Interviewer: What surface does this binder cover?

Designer: A largely hydrophobic stretch of helices, loops and strands, with a few basic side chains, on a SnoaL-like domain-containing protein from Alteromonadaceae. All structures and binding effects here are predictions, and nothing is measured.

Interviewer: The target sequence is: MTVLDRFSTMYADICQITLDDLAYIYASNVTFVDPITTHHGLDDVQKYFANLLEQAERCQFDISMIAPVSSNSVTHIVNWTMNLKLKQSDKLITVDGNTQLTVKDDIIVYHKDYYDLGEMVYEHIPLLGFFVKKIKKRLAK

The starting design, a three-helix minibinder of 90 residues, is: GRKEMVKEFEEDFKGFREELEEDREAMKLLVDFLVKLAGDTEENQKRKKEAYADVDEVVDAELAAMDAEEAEFVDVIENSTDEELQAYLN

The predicted pose of the binder on its target:
């Protein structure tokens, strides 16, 4: 079982992980980048996931692609859709994004997430045009 | 009749407005979640306020568009011929 297989299994349901298992996925000196900040080292990554587990009821990633790439540093690109439910909300949040990984010796040494908060907000707001068309059809009958 | 159509449409729009307000709250909770993961720095608190403003801007623009659409629809229902109304609804 490769690190990519372990990564995919863990990300299928983040809320089911054990924080100690992150050591089988991420190097002790990993660089882990999200759109807001960079986390250095496995201890900081474990804190990141601990905070996630504290706030999230469900965090599941539907991985549509893991592709090897020819680059000096990035070895794989992952495309995913995240399905997130926070404990304080009844809404299911869907966020599309991707991750650049550097894998060395069957462990992840670099992980960078890309997703757009503005697009996420736009994608979840109900479409007024569709709503109006639906109501017009009902009233026309 | 037309009075019932207006009432039904206004009730549908009220429901849609409530859904938008729920979406506003859910997106702000998502912003809170992301900022908490990133850490409580002065820069991240500024990003939080900016993200809140962006969420409000998008939702407020949609609510304003809904107000305009509702007003147009009520006017057409109340003031058009039966043929004009059918054309509008199609």
């Amino acid at each position: 079982m490769t690190v990519l297989d372990r990564f995919s299994t863990m990300y299928a349901d983040i809320c089911q992980i054990t924080l100690d298992d992150l050591a089988y996925i991420y190097a002790s000196n990993v660089t882990f980048v999200d759109p807001i900040t960079t986390h250095h080292g496995l201890d900081d990554v474990q804190k990141y996931f601990a905070n996630l587990l504290e706030q999230a009821e469900r965090c599941q990633f539907d991985i549509s692609m893991i592709a090897p790439v020819s680059s000096n540093s990035v070895t794989h690109i992952v495309n995913w859709t995240m399905n997130l439910k926070l404990k304080q909300s009844d809404k299911l949040i869907t966020v599309d994004g991707n991750t650049q990984l550097t894998v060395k010796d069957d462990i992840i040494v670099y992980h960078k997430d890309y997703y757009d908060l503005g697009e996420m907000v736009y994608e979840h707001i109900p479409l007024l045009g569709f709503f109006v068309k639906k109501i017009k059809k009902r009233l026309a009958k | 009749g037309r009075k019932e159509m207006v009432k039904e449409f206004e009730e549908d729009f009220k429901g849609f407005r409530e859904e938008l307000e729920e979406d506003r709250e859910a997106m702000k909770l998502l912003v809170d979640f992301l900022v908490k993961l990133a850490g409580d720095t002065e820069e991240n608190q500024k990003r939080k306020k900016e993200a809140y403003a962006d969420v409000d801007e998008v939702v407020d623009a949609e609510l304003a568009a809904m107000d305009a659409e509702e007003a147009e629809f009520v006017d057409v229902i109340e003031n058009s011929t039966d043929e004009e109304l059918q054309a509008y609804l199609n």

What does the substitution p.Lys36Thr, in binder helix 1, do?

Designer: It is predicted to be harmless. Threonine keeps lysine's contact with target Gln55 and adds target Asn51, but with no evident advantage. The starting design remains the current lead.

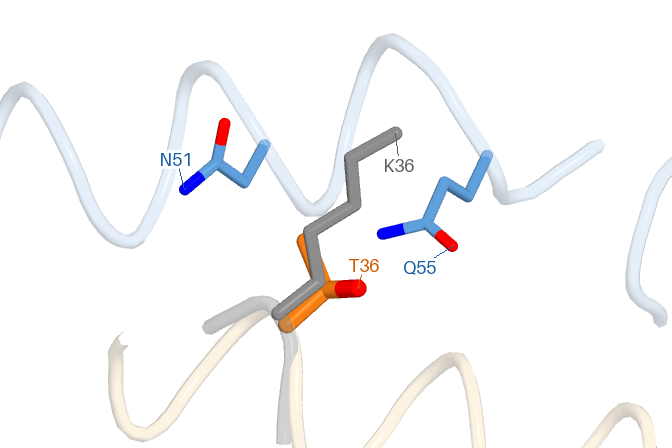
The p.Lys36Thr site with target Asn51 and Gln55; close-ups show the old side chain in gray, the new one in orange and target residues in blue. Only one of the repeated predictions is pictured each time, with dashes for its possible hydrogen bonds; the description keeps to bonds found in a majority of the models.

Interviewer: How about p.Glu19Met, p.Arg47Leu and p.Leu89Gly together, one in each helix?

Designer: Predicted affinity is about the same, so none is kept. The binder loses its hydrogen bond to the backbone of target Ile36, position 19 loosens on target Pro126, and glycine only grazes target Lys136, Leu139 and Ala140. New contacts elsewhere, such as binder Phe73 against target Ile135, may compensate.

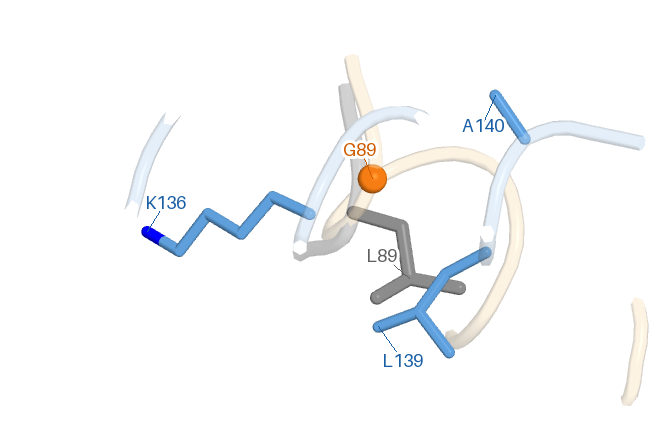
The p.Leu89Gly site with target Lys136, Leu139 and Ala140.

Interviewer: And p.Leu37Phe, near the end of helix 1?

Designer: This variant is predicted to bind more weakly, so leucine stays. Leucine rests against target Tyr48, Asn51 and Leu52, whereas phenylalanine misses Leu52. The salt bridge from binder Glu22 to target Lys91 also disappears. The rigid ring may fit this site poorly and shift the helix.

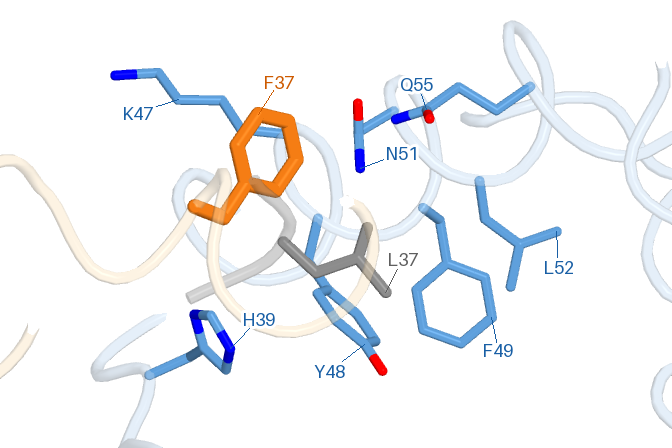
The p.Leu37Phe site with target residues including Tyr48, Asn51 and Leu52.

Interviewer: What happens with p.Ala26Phe, also in helix 1?

Designer: It is expected to enhance affinity, and the variant becomes the current lead. Alanine reaches only target Lys91, while phenylalanine also meets target Ser89, Ile93 and His124. The ring probably fills space between two target loops, burying surface that a methyl group leaves open. That seems to outweigh losing the salt bridge between binder Glu22 and target Lys91.

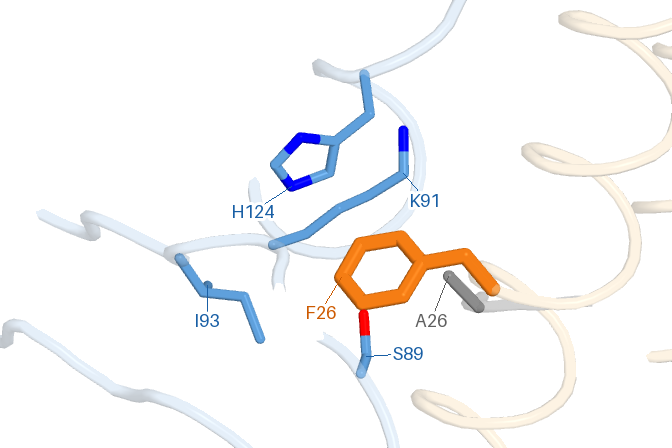
The p.Ala26Phe site with target Ser89, Lys91, Ile93 and His124.

Interviewer: On that background, what does p.Phe16Ile do?

Designer: Predicted binding hardly changes, and phenylalanine is retained. From helix 1, the ring spans target Pro126, Leu128 and Phe131; isoleucine holds only Phe131. A smaller hydrophobic side chain apparently suffices.

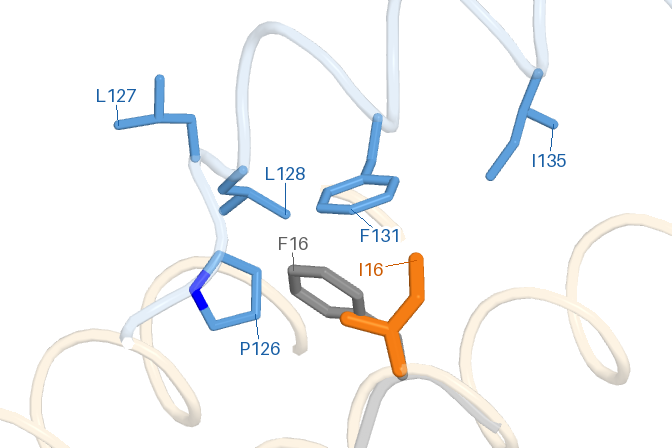
The p.Phe16Ile site with target residues including Pro126, Leu128 and Phe131.

Interviewer: What about p.Asn44Asp and p.Glu69Asp in helix 2, with p.Leu89Lys in helix 3?

Designer: The combination is predicted to impair binding and is dropped. Binder Asp44 loses a faint contact with target Ile36, the shorter Asp69 scarcely reaches target Val132, and binder Lys89 leaves the patch of target Lys136, Leu139 and Ala140. Repulsion between the two lysines is plausible, but no single substitution can be blamed.

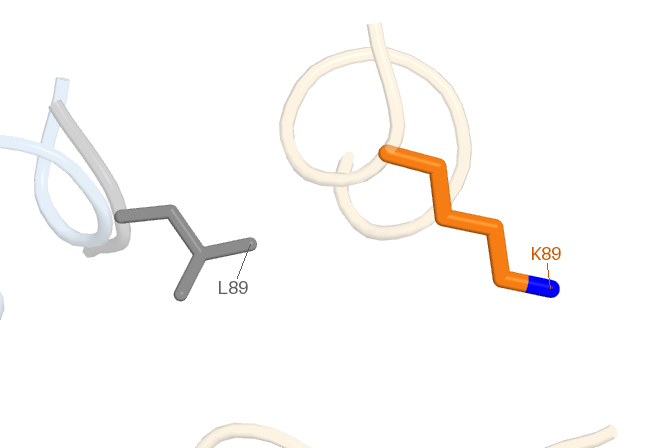
The p.Leu89Lys site, with the old binder laid onto the new pose and no target residue close enough to draw.

Interviewer: How does p.Phe9Val, early in helix 1, fare?

Designer: It is predicted to be harmless, and the current lead stands. Phenylalanine lies against target Ile135 and Leu139, which valine only brushes. The ring seems to contribute less than its contacts suggest.

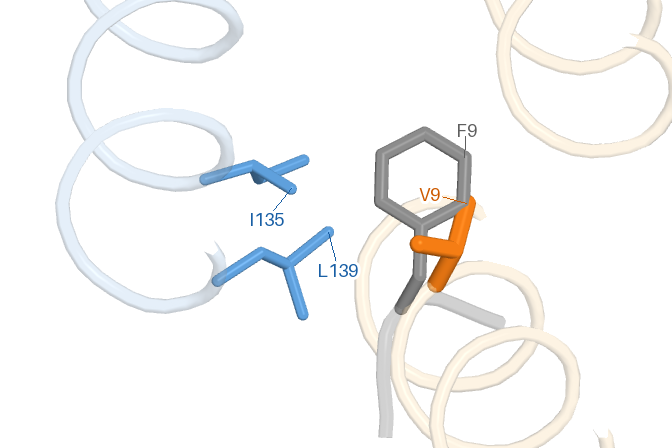
The p.Phe9Val site with target Ile135 and Leu139.

Interviewer: Take p.Glu8Ala, p.Leu29His and p.Glu69His as a group.

Designer: Predicted affinity is lower, so they are set aside. Binder position 8 is marginal to target Arg138 either way, and His69 adds target Leu128 to the contact with target Val132. Binder His29, however, gives up leucine's close fit against target Leu86 and Gln88. That loss could be responsible, though this variant does not isolate it.

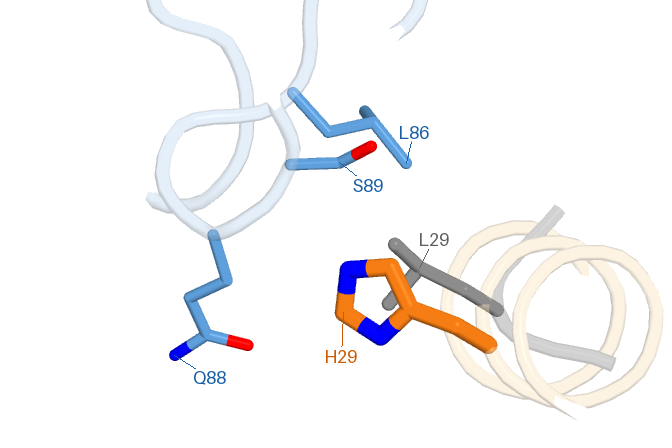
The p.Leu29His site with target Leu86, Gln88 and Ser89.

Interviewer: What does p.Phe73Leu do in helix 2?

Designer: Expected affinity stays level, and the substitution is not adopted. Phenylalanine covers target Val132, Lys136 and Leu139, while leucine merely skims target Ile135. The contacts do not explain why this costs so little.

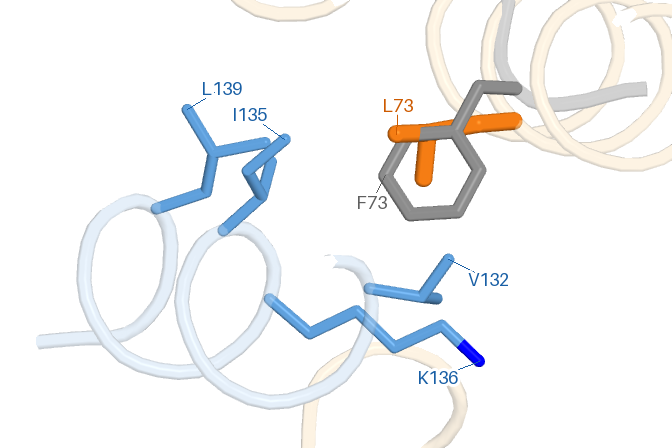
The p.Phe73Leu site with target Val132, Ile135, Lys136 and Leu139.

Interviewer: And p.Leu34Phe in helix 1?

Designer: The variant is predicted to bind about as tightly as the current lead, which stays. The ring keeps leucine's partners, target Leu117 and Met120, and adds target Ile36 and Tyr115. Meanwhile binder Leu30 loses target Met120, so the gains and losses may cancel.

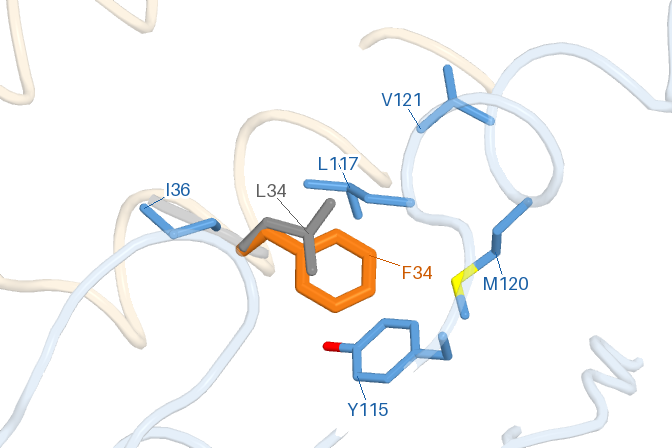
The p.Leu34Phe site with target residues including Ile36, Tyr115, Leu117 and Met120.

Interviewer: What about p.Leu29Lys alone?

Designer: It is expected to reduce affinity and is rejected. Leucine sits against target Leu86 and Gln88, while lysine retains only a glancing contact with Gln88. Histidine loosens the same site, which suggests that this helix 1 position needs a nonpolar side chain to cover the target's leucine.

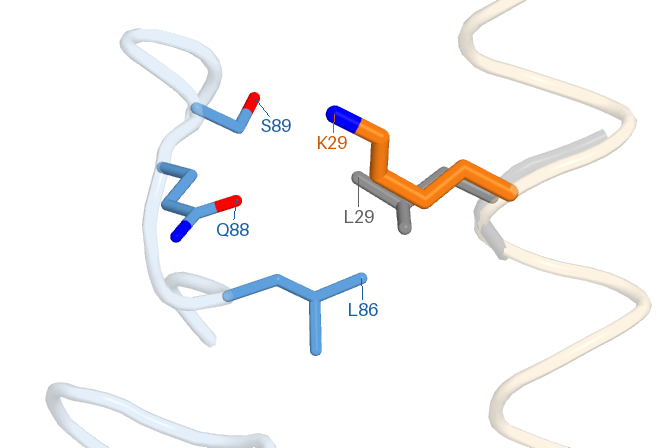
The p.Leu29Lys site with target Leu86, Gln88 and Ser89.

Interviewer: One position along, what does p.Leu30Glu do?

Designer: It is predicted to be harmless, though it is not carried forward. Glutamate keeps target Ile93 and Val121 and loses target Met120. A charge is usually costly beside such residues, but its methylene groups may supply the packing while the carboxylate stays solvated.

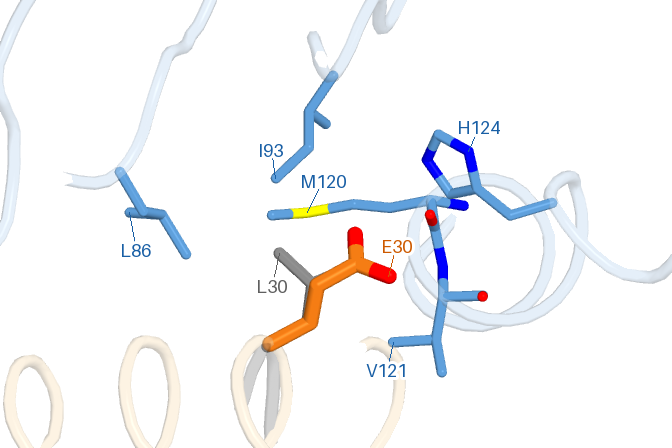
The p.Leu30Glu site with target residues including Ile93, Met120 and Val121.

Interviewer: How do p.Leu30Val, p.Leu37Val and p.Leu89Met behave together?

Designer: Predicted affinity is essentially unchanged, so the leucines remain. Binder Val30 still meets target Ile93, Met120 and Val121. Binder Val37 keeps target Tyr48 and Leu52 but not Asn51, and binder Met89 keeps target Lys136 and Ala140 but not Leu139. Staying hydrophobic probably preserves enough of each fit.

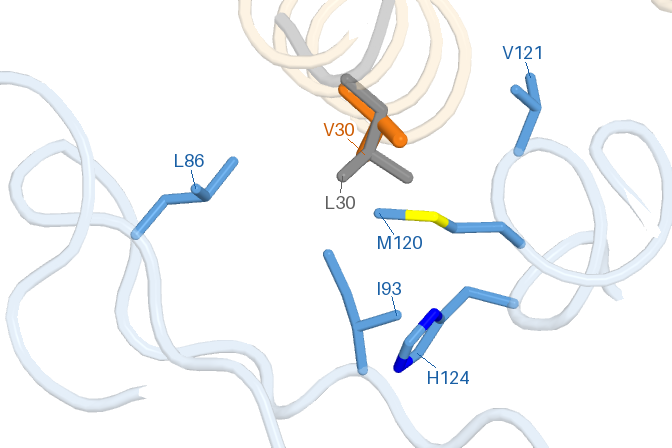
The p.Leu30Val site with target residues including Ile93, Met120 and Val121.

Interviewer: And p.Ala71Glu in helix 2?

Designer: No real change in binding is predicted, and alanine stays. Neither side chain makes a lasting contact with the target, so the added charge presumably has little to act on.

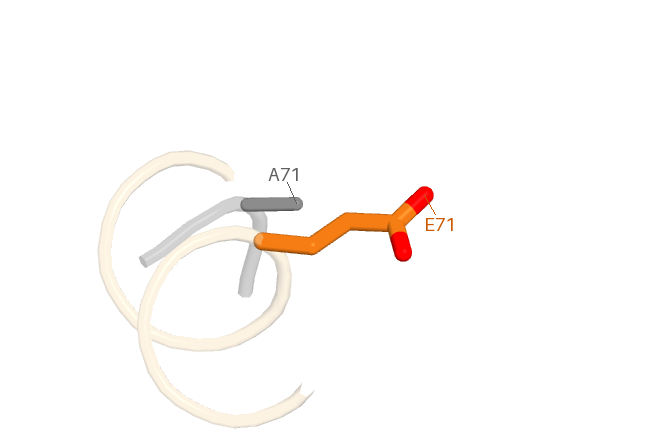
The p.Ala71Glu site, with no target residue close enough to draw.

Interviewer: What comes of p.Asp23Ser and p.Met27Ala in helix 1, plus p.Met66Ala in helix 2?

Designer: This variant is predicted to bind more tightly and becomes the current lead. Binder position 23 trades a salt bridge with target Lys91 for contact with target Ile125. Binder Ala27 largely withdraws from target Val121, Tyr122 and Ile125, as Ala66 does from target Leu128. Yet binder Phe16 now reaches target Leu127, and binder Val31 reaches target Val121. Smaller side chains may let the helices settle against this target loop, but the credit belongs to the group.

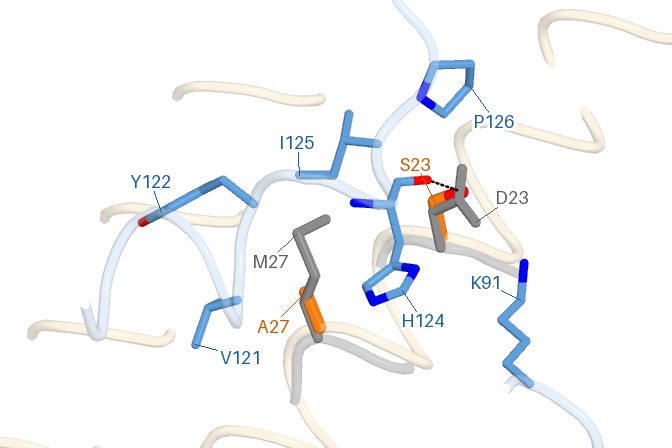
The p.Asp23Ser and p.Met27Ala sites with target residues including Lys91, Val121, Tyr122 and Ile125.

Interviewer: From there, what about p.Ser23His, p.Lys36Gln and p.Leu89Asp?

Designer: Together they are predicted to be harmful, and none is kept. Binder His23 gains a hydrogen bond to the backbone of target His124 and touches more of that loop. Binder Gln36 hydrogen-bonds to target Gln55 but loses target Asn51 and the salt bridge that lysine makes with target Glu54 in the current lead. Binder Asp89 loses target Leu139. Either those losses or renewed bulk at position 23 could be the cause.

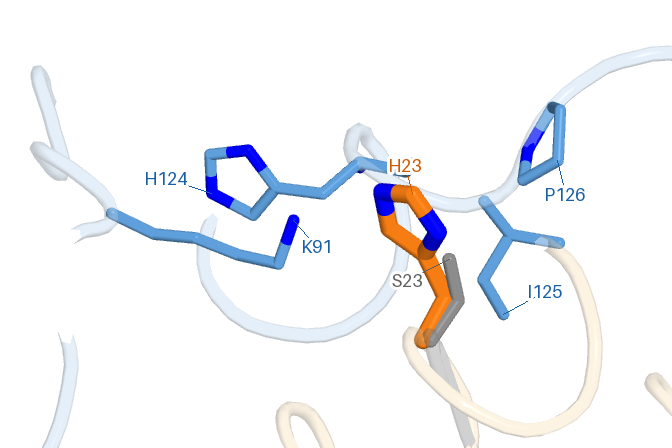
The p.Ser23His site with target Lys91, His124, Ile125 and Pro126.

Interviewer: What does p.Phe9Val do on the current lead?

Designer: Here it is predicted to improve binding, and it is carried forward. As before, valine only brushes target Ile135 and Leu139, where the ring makes full contact. This time binder Phe73 picks up target Leu139, a contact it already has in the earlier background where valine is neutral. That may explain the difference, and it suggests that a substitution's value depends on its neighbors.

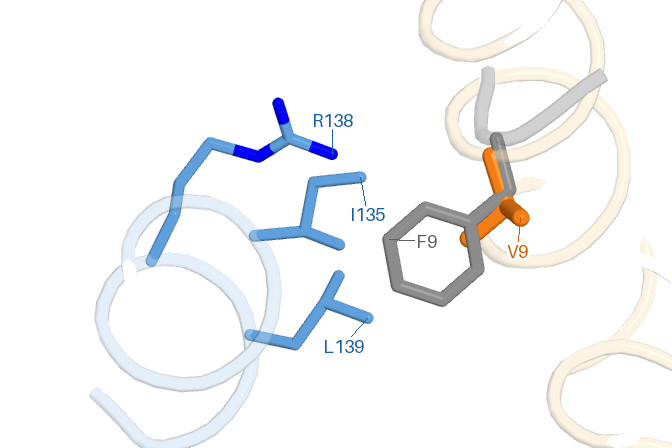
The p.Phe9Val site with target Ile135, Arg138 and Leu139.

Interviewer: How about p.Tyr88Asp in helix 3?

Designer: Predicted affinity is lower, so tyrosine stays. It lies along target Lys136 and makes a backbone hydrogen bond to it, whereas aspartate hardly reaches that residue. An opposite charge apparently cannot replace a ring resting on the lysine's carbon chain.

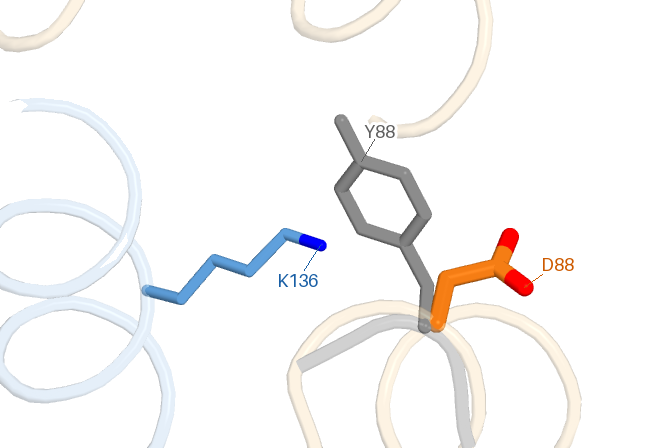
The p.Tyr88Asp site with target Lys136.

Interviewer: And p.Leu20Phe in helix 1?

Designer: It is predicted to impair binding and is not kept. Phenylalanine adds target Ile125 to leucine's contact with target Pro126, and binder Ser23 gains a hydrogen bond to the backbone of target His124. Farther away, binder Tyr88 loses its hydrogen bond to target Lys136. Bulk at the loop may tilt the binder, though the local contacts alone do not explain the result.

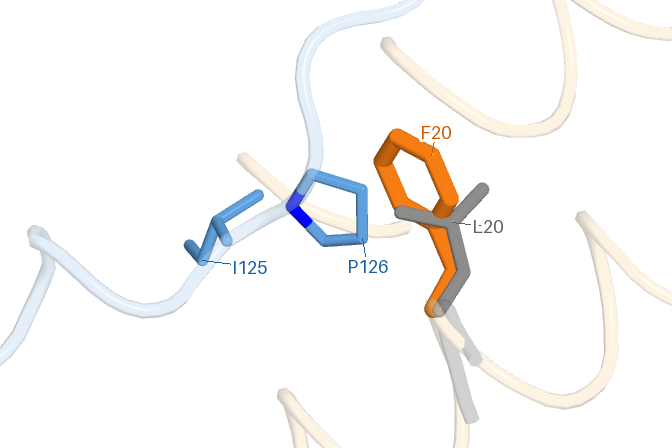
The p.Leu20Phe site with target Ile125 and Pro126.

Interviewer: Which design is best overall?

Designer: The one carrying p.Phe9Val, p.Asp23Ser, p.Ala26Phe, p.Met27Ala and p.Met66Ala. It is predicted to bind far better than the start, with a confidently modelled interface. Its sequence is: GRKEMVKEVEEDFKGFREELEESREFAKLLVDFLVKLAGDTEENQKRKKEAYADVDEVVDAELAAADAEEAEFVDVIENSTDEELQAYLN

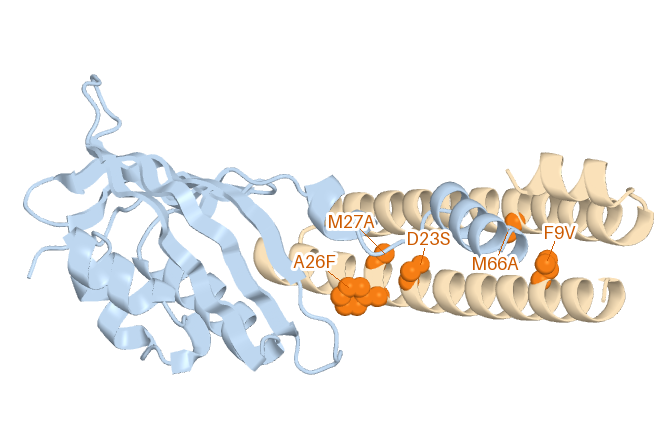
The whole final complex, with the target in pale blue, the binder in pale orange and side chains that differ from the start as orange spheres.

Interviewer: So what does this target want from a binder?

Designer: The predictions favor a hydrophobic face on helix 1: an aromatic ring at position 26 between target Lys91 and His124, leucine at 29 against target Leu86, and an aliphatic side chain at 37 against target Tyr48 and Leu52. In helix 3, they favor tyrosine at 88 along target Lys136. Binder Phe33 on target Leu84 and Leu86, and the salt bridge from binder Asp12 to target Arg138, also feature in the modelled interface, although no variant tests them.

Small side chains are favored at binder positions 23, 27 and 66 as a set, and valine at 9 in their company. Positions 16, 30, 34 and 73 tolerate the replacements tried. The predictions argue against phenylalanine at 20 or 37, polar or charged residues at 29, and aspartate at 88. Charge at 89 is also suspect, though it appears only alongside other substitutions.